Designing a minibinder against a Lentzea SseB-like protein

The target was a type III secretion system (T3SS) SseB-like protein from Lentzea.

Target sequence: MHDENEAVAHARRYREGGGNPEAFLRAFRESTVYLQRIDPLSLPVVSIEGLNWLAAFSSPERLQEHLAARGESTEAHYLAVTGERLLDHYLPALPRNTGVVFDNGAEHMMSLPPVRGIVADELAVDA

Starting binder sequence: KKLKNLSKKQKKQYEKMKKVFNKFIKFLEELAELLKKGKKKKDYDEFAYNFGLSPEQIELIKEQLRFYMDYPLEKFKKENEQ

Here is the predicted structure of the unmutated complex.
Amino acid sequence: MHDENEAVAHARRYREGGGNPEAFLRAFRESTVYLQRIDPLSLPVVSIEGLNWLAAFSSPERLQEHLAARGESTEAHYLAVTGERLLDHYLPALPRNTGVVFDNGAEHMMSLPPVRGIVADELAVDA
Amino acid sequence: KKLKNLSKKQKKQYEKMKKVFNKFIKFLEELAELLKKGKKKKDYDEFAYNFGLSPEQIELIKEQLRFYMDYPLEKFKKENEQ
């Protein structure tokens, strides 16, 4: 049993100056991530400056910490999916130009912008 | 510059992406200054609120964005080699 998400391990290595963003992306895609679920048809996307951002977390506990920090209910239901399914399956159902912020609030936070090579070509800003 | 060997379409796509992200990076720079001064601005507070960002985390995001902005260029190069 792993106590730590492999994407977290790569994110921490990046933060320490020894990381590889490509390795993080691969680990992210293979890892289970957790998202707040508002209802079955929508995810909480934050829009600013022509971009959309979706928070994804390495564990339910980190999601709960995020919600608690905003004074929101920590009893929220979550969606648990692989990073691959998030990027390839769930993002197509959201507005274009949507990127992911992984473990926001943590020292190892990582952002995955909606560019070619990260998201499907048709979802990228330059599509 | 970095656009050699790119098609006209690829160059246009790359410039469109740069324009969007450079604008967002300027937004992040303004947000970081507001946070350092302890000031609030409605639009900036909404982004900071949703992601719990500090000036240090904003610098990290900017570094990550600059790195990933080169991803389309590398992908275009690989496509042209095929």
């Amino acid at each position: 049993m792993h106590d730590e998400n492999e994407a977290v391990a790569h994110a921490r290595r990046y933060r320490e100056g020894g990381g590889n963003p490509e390795a993080f992306l691969r680990a992210f895609r293979e890892s289970t991530v957790y998202l707040q679920r508002i209802d079955p048809l929508s995810l909480p996307v934050v829009s600013i400056e022509g971009l959309n951002w979706l928070a994804a977390f390495s564990s339910p506990e980190r999601l709960q910490e995020h919600l608690a920090a905003r004074g929101e209910s920590t009893e929220a239901h979550y969606l648990a999916v692989t990073g691959e399914r998030l990027l390839d399956h769930y993002l197509p159902a959201l507005p274009r130009n949507t990127g992911v912020v992984f473990d926001n609030g943590a020292e190892h936070m990582m952002s995955l912008p909606p560019v070619r090579g990260i998201v499907a070509d048709e979802l990228a800003v330059d599509a | 510059k970095k656009l050699k060997n790119l098609s006209k379409k690829q160059k246009k796509q790359y410039e469109k992406m740069k324009k969007v992200f450079n604008k967002f990076i300027k937004f992040l720079e303004e947000l970081a200054e507001l946070l350092k001064k302890g000031k609030k601005k409605k639009d900036y507070d909404e982004f900071a609120y949703n992601f719990g960002l500090s000036p240090e985390q904003i610098e990290l995001i900017k570094e990550q964005l600059r790195f990933y902005m080169d991803y389309p260029l590398e992908k275009f190069k690989k496509e042209n080699e095929q």

All structures and outcomes here were predicted by computer, and none was tested in an experiment.

Trial 1. The binder received threonine in place of Val20, in helix 1, and valine in place of Leu53, in a loop. Val20 had rested on the target's Leu51 and Val125, and Leu53 on its Met109. The variant came out far behind the starting design in the prediction, so the start remained the baseline. It could not be placed reliably on the target. Added polarity at 20 or shorter reach at 53 may have spoiled hydrophobic packing.

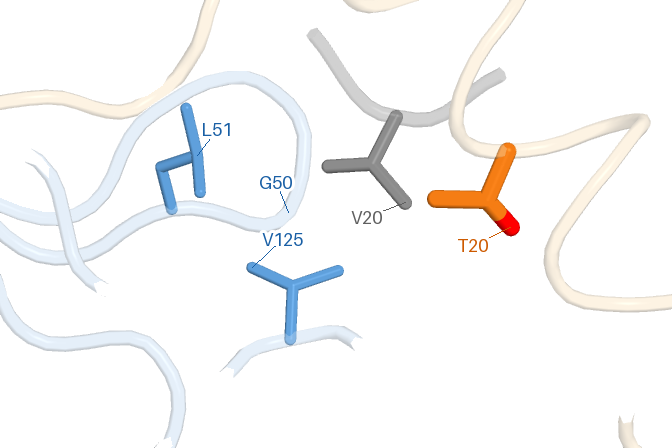
Threonine in place of Val20, overlaid on the earlier pose near target Leu51 and Val125, with the old side chain gray, the new orange and target residues blue. Here and below, any dashes link polar atoms that lie close in one sampled model; the description keeps to bonds found in a majority of the models.

Trial 2. Isoleucine went in place of Tyr71, which lay in binder helix 3 against the target's Glu22, Gly117 and Ile118. The prediction put it about level with the baseline, and tyrosine stayed. Isoleucine lost Glu22 but still touched Gly117 and Ile118, suggesting that a hydrophobic side chain could cover this loop without a ring.

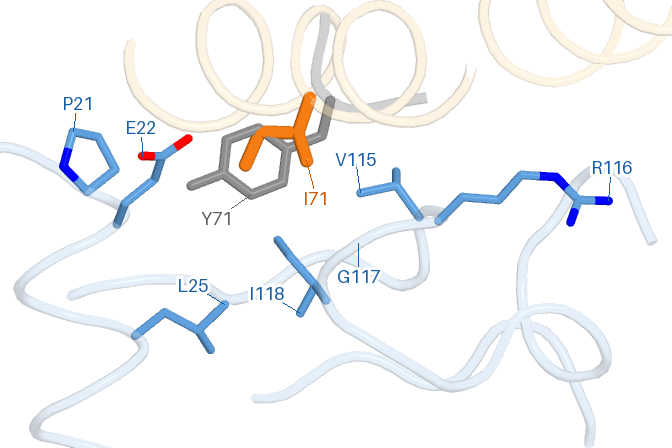
Isoleucine in place of Tyr71, near target Glu22, Gly117 and Ile118.

Trial 3. In binder helix 2, histidine was tried in place of Phe51, whose ring sat among the target's Val46, Trp53, Ala55, Val101 and Asn104. This came out far behind and was dropped. No dependable binding arrangement was predicted. Histidine is aromatic too, but its ring nitrogens need hydrogen-bond partners, which this largely nonpolar patch probably could not supply.

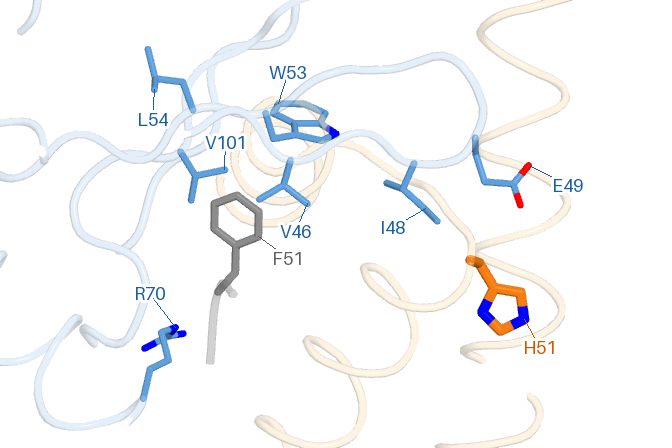
Histidine in place of Phe51, overlaid on the earlier pose near target Val46, Trp53 and Val101.

Trial 4. The binder took isoleucine in place of Phe47, in helix 2, and arginine in place of Leu65, in helix 3. Phe47 had covered the target's Ile48 and Trp53, while Leu65 met its Pro113. The pair fell far behind and was discarded. Its position on the target was too uncertain to read contacts from. Burying a charge or removing a ring could each have been responsible.

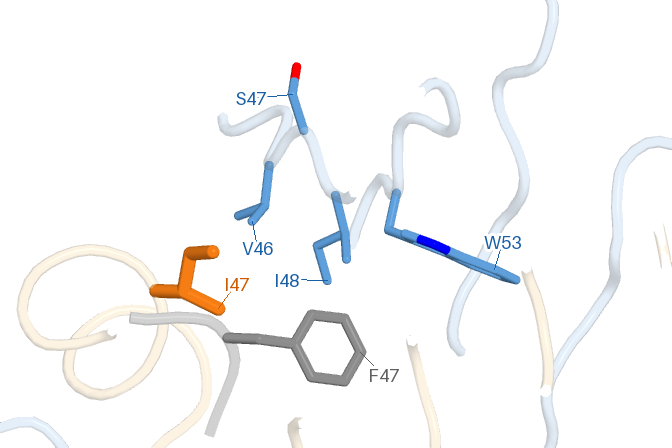
Isoleucine in place of Phe47, near target Ile48 and Trp53.

Trial 5. Next came glutamine in place of Phe67, a residue of binder helix 3 that leaned on the target's Pro21. The result was roughly a tie, and the baseline stood. Glutamine instead lay against the target's Tyr14 and hydrogen-bonded to it, apparently a fair exchange for the ring's contact.

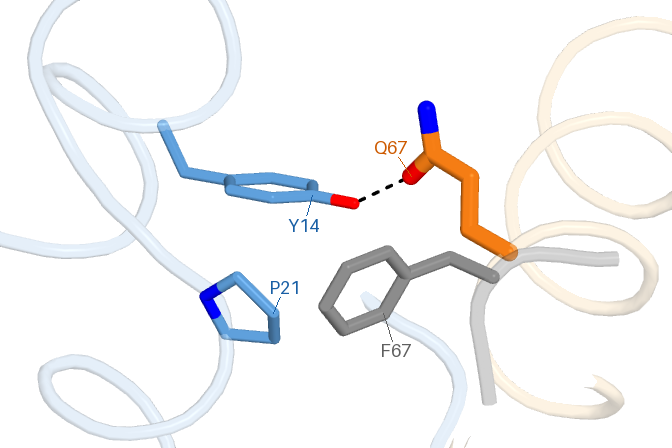
Glutamine in place of Phe67, near target Tyr14 and Pro21.

Trial 6. This trial put isoleucine in place of Phe24, in binder helix 1, and arginine in place of Leu53. Phe24 had spanned the target's Ile48, Leu51 and Trp53, and Leu53 had touched its Met109. The variant came out behind and was set aside. Isoleucine reached target Glu49 and Leu51 but neither Ile48 nor Trp53, while arginine only grazed target Ala69 and Gly105. Both sites gave up hydrophobic contact, so either could explain the decline.

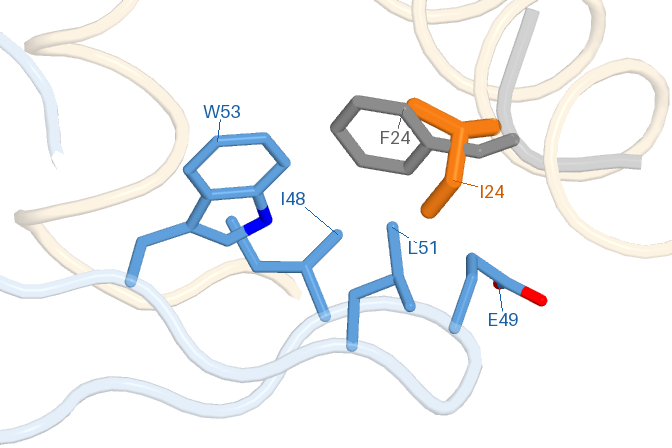
Isoleucine in place of Phe24, near target Ile48, Glu49, Leu51 and Trp53.

Trial 7. The binder received leucine in place of Lys16, in helix 1, and asparagine in place of Gln57, in helix 3. Lys16 had sat near the target's Arg96 and hydrogen-bonded to its Ala127 backbone. Gln57 had touched target Met109 and bonded to the Ala106 backbone. The pair came out ahead and became the baseline. Leucine brushed target Val125 and Asp126, and asparagine kept Met109. Removing a positive charge near Arg96 may have helped, though this trial did not separate the mutations.

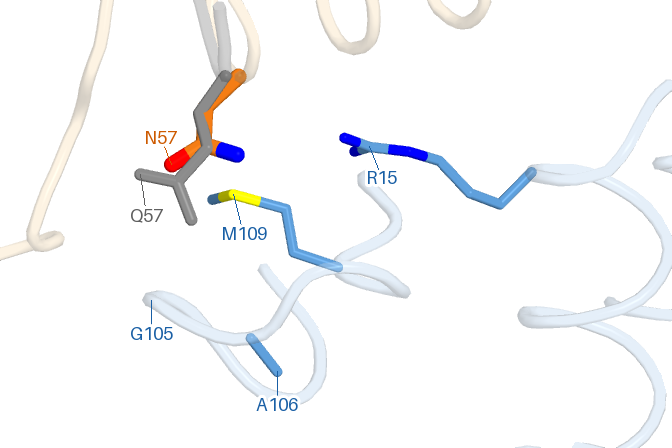
Asparagine in place of Gln57, near target Ala106 and Met109.

Trial 8. Asparagine went in place of Phe24, and serine in place of Asn50 in binder helix 2. In this baseline, Phe24 touched the target's Leu51 and Trp53, while Asn50 touched its Val46 and hydrogen-bonded to its Arg70. The prediction left the variant far behind, and neither mutation was kept. Asn24 bonded to the target's Glu49 backbone and retained Leu51 but lost Trp53, while Ser50 made a backbone hydrogen bond with Arg70. Polar bonds probably could not replace the aromatic packing, although serine may have shared the blame.

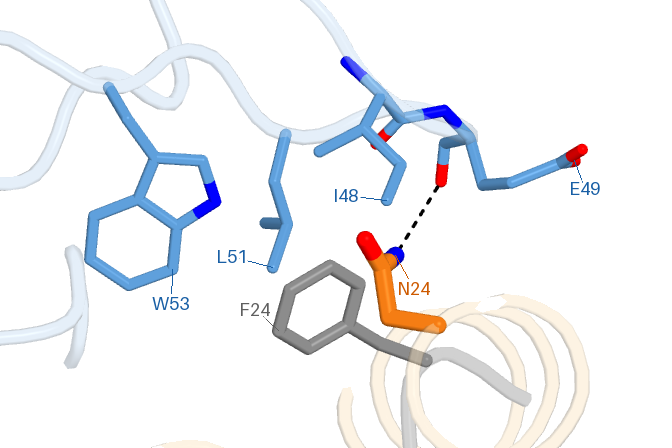
Asparagine in place of Phe24, near target Glu49, Leu51 and Trp53.

Trial 9. In binder helix 3, phenylalanine was tried in place of Ile61, which had contacted the target's Met109. It came out ahead and joined the baseline. The ring kept Met109 and also reached target Trp53, Val101 and Ser111, while binder Leu65 picked up Trp53. The larger side chain seems to have filled hydrophobic space over the target's strands that isoleucine had left open.

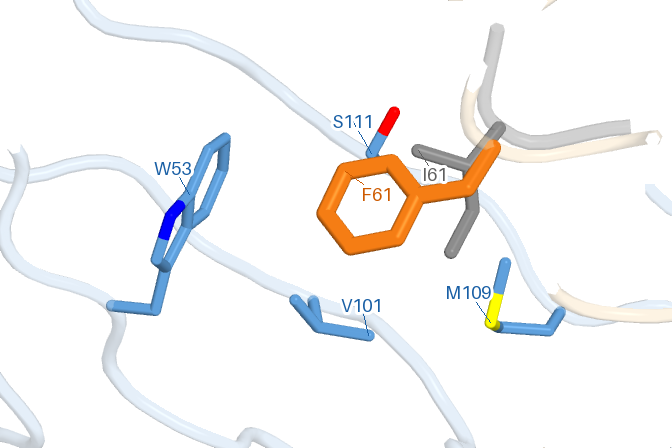
Phenylalanine in place of Ile61, near target Trp53, Val101, Met109 and Ser111.

Trial 10. The binder took methionine in place of Leu65, which now lay against the target's Trp53 and Pro113. This landed behind the baseline, so leucine stayed. Methionine touched the same residues, leaving the result unexplained by its contacts. Its more flexible chain may have been costlier to hold still.

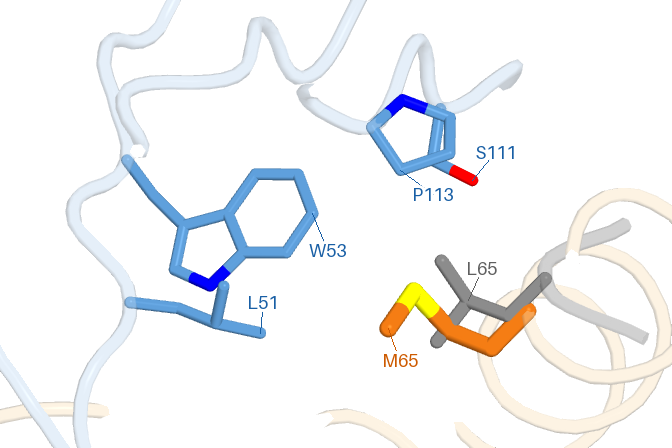
Methionine in place of Leu65, near target Trp53 and Pro113.

Trial 11. Proline in place of Phe51 was paired with phenylalanine in place of Tyr71. Binder Phe51 had filled the patch around target Val46, Trp53 and Val101 and made a backbone hydrogen bond with Asn104, while Tyr71 had touched target Gly117 and Ile118. The variant came out behind and was dropped. Phe71 kept those partners and added target Glu22, but Pro51 merely skimmed target Gly105. Proline was the likelier cause, since it lost both the packing and the hydrogen bond and tends to distort helices.

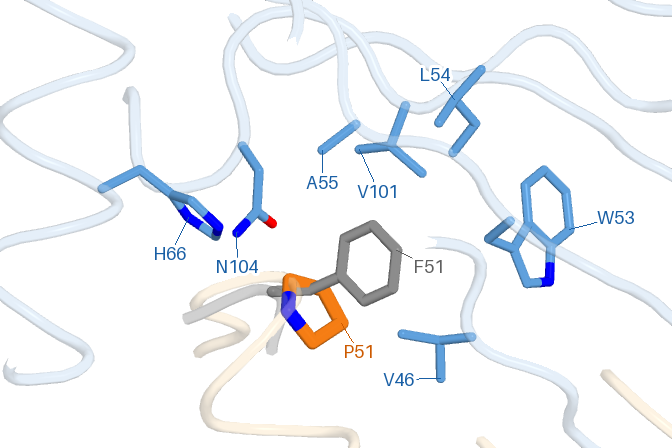
Proline in place of Phe51, near target Val46, Trp53, Val101 and Asn104.

Trial 12. Lysine was tried in place of Phe24, the binder ring lying across the target's Ile48, Leu51 and Trp53. The prediction put it far behind, and phenylalanine remained. No trustworthy complex emerged. A charge was probably unwelcome on this nonpolar surface, and this lone mutation supported the earlier suspicion that the ring at 24 mattered.

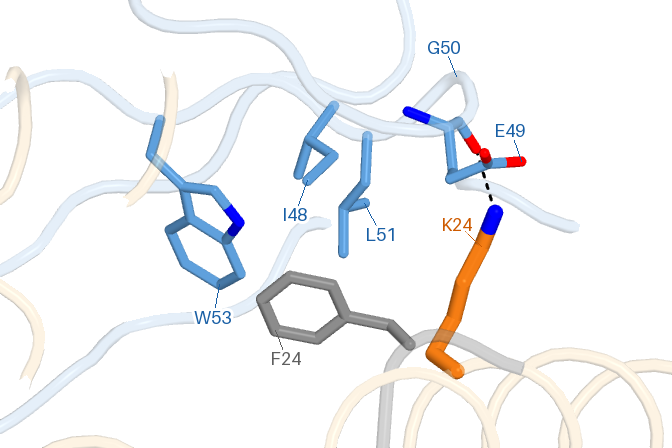
Lysine in place of Phe24, near target Ile48, Leu51 and Trp53.

Trial 13. Lysine went back in place of Leu16, a binder residue in only light contact with the target's Val125 and Asp126. The reversal came out behind, so leucine was retained. Lysine again sat near target Arg96, and binder Gln13 and Met17 lost their contacts with Asp126. This suggested that leucine had contributed in trial 7, perhaps by avoiding repulsion and letting its neighbors settle.

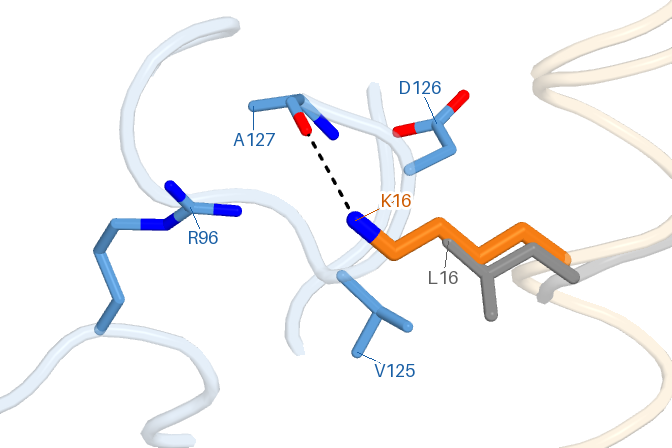
Lysine in place of Leu16, near target Arg96, Val125 and Asp126.

Trial 14. The binder received leucine in place of Phe51 and, in helix 3, tryptophan in place of Tyr68. Phe51 had contacted the target's Val46, Trp53, Ala55, Val101 and Asn104, and Tyr68 its Pro21, Pro113 and Ile118. Together they came out ahead, and both entered the baseline. Leucine kept Val46, Trp53 and the backbone bond with Asn104. Tryptophan kept tyrosine's partners, added target Leu25 and Leu112, and hydrogen-bonded to the Ser111 backbone. The broad indole plausibly filled its site better while leucine preserved enough nonpolar packing, but neither was tried alone.

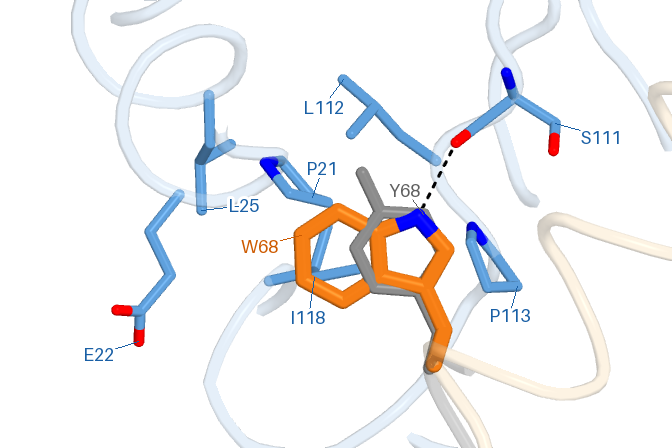
Tryptophan in place of Tyr68, near target Pro21, Leu25, Ser111 and Leu112.

Trial 15. Glutamate went in place of Asn50, and asparagine in place of Gly52 in the adjoining binder loop. Asn50 had rested on the target's Val46, while Gly52 only brushed its His66, Asn104 and Gly105. The pair finished about level and was not adopted. Glu50 kept Val46 and formed a salt bridge and a backbone hydrogen bond with target Arg70, while Asn52 made only glancing contacts. The salt bridge may barely have repaid the cost of shedding water.

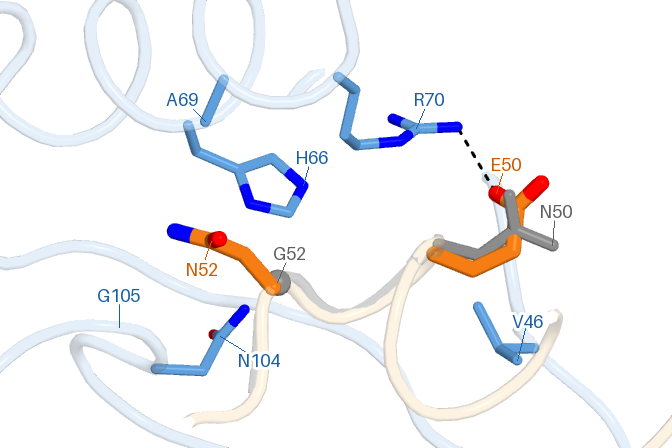
Glutamate in place of Asn50 and asparagine in place of Gly52, near target Val46, His66 and Arg70.

Trial 16. Lysine in place of Leu16 was combined with glutamine in place of Lys75, in binder helix 3. Leu16 now pressed on the target's Asp126, and Lys75 lay along its Arg116 and formed a salt bridge with its Asp121. The prediction was essentially unchanged, and the baseline stood. Lys16 scarcely touched Asp126, Gln75 contacted target Arg116 and Gly117, and binder Glu79 gained a salt bridge with Arg116. That bridge may have offset the losses, and unlike in trial 13, no close approach to target Arg96 appeared.

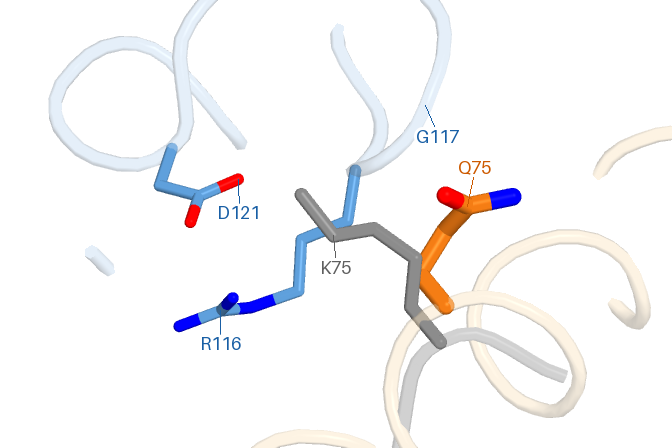
Glutamine in place of Lys75, near target Arg116, Gly117 and Asp121.

Trial 17. The binder took leucine in place of Phe21, in helix 1, and arginine in place of Glu74, in helix 3. Phe21 had nestled among the target's Leu51, Pro113, Pro114, Val115 and Val125, whereas Glu74 had no consistent partner. The variant came out about even and was not kept. Leucine made only faint contacts, while arginine formed a salt bridge with target Glu22. A loss and a gain may have cancelled, so Phe21 was not shown to be dispensable.

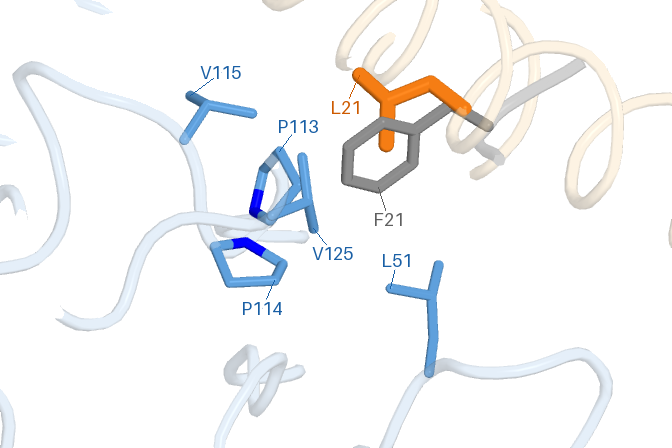
Leucine in place of Phe21, near target Leu51, Pro113 and Val115.

The best design was the one from trial 14, carrying Leu16, Leu51, Asn57, Phe61 and Trp68. It came out far ahead of the start in the prediction, with a confidently modelled interface.

Final binder sequence: KKLKNLSKKQKKQYELMKKVFNKFIKFLEELAELLKKGKKKKDYDEFAYNLGLSPENIELFKEQLRFWMDYPLEKFKKENEQ

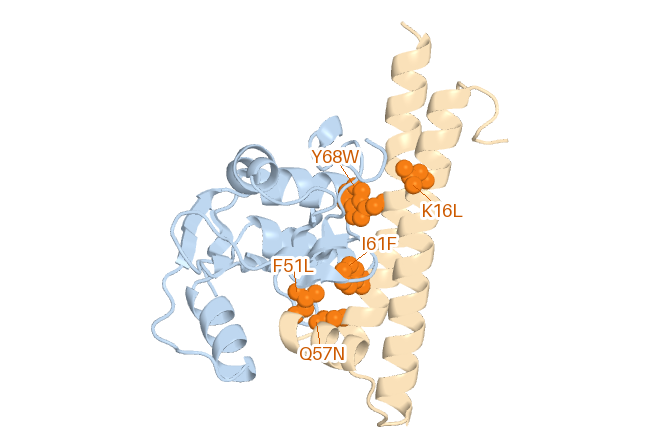
The final complex, with the target pale blue, the binder pale orange and side chains that differ from the start as orange spheres.

The predictions favored broad hydrophobic cover of the target's strands around Val46, Ile48, Trp53 and Val101. On the binder, that meant phenylalanine at 24 and 61, leucine or phenylalanine at 51, and leucine at 65. Tryptophan at 68, reaching toward target Leu25 and Leu112, was favored in combination with leucine at 51. So was asparagine at 57 with leucine at 16, an uncharged residue near target Arg96. Binder Val20, Phe47 and Leu53 looked worth keeping, though they were changed only in pairs.

Binder positions 67 and 71 were more forgiving, accepting glutamine and isoleucine respectively, and variants with new salt bridges only drew level. Above all, the predictions argued against polar or charged side chains on the hydrophobic patch, most clearly at binder positions 24 and 51, and probably against proline at 51.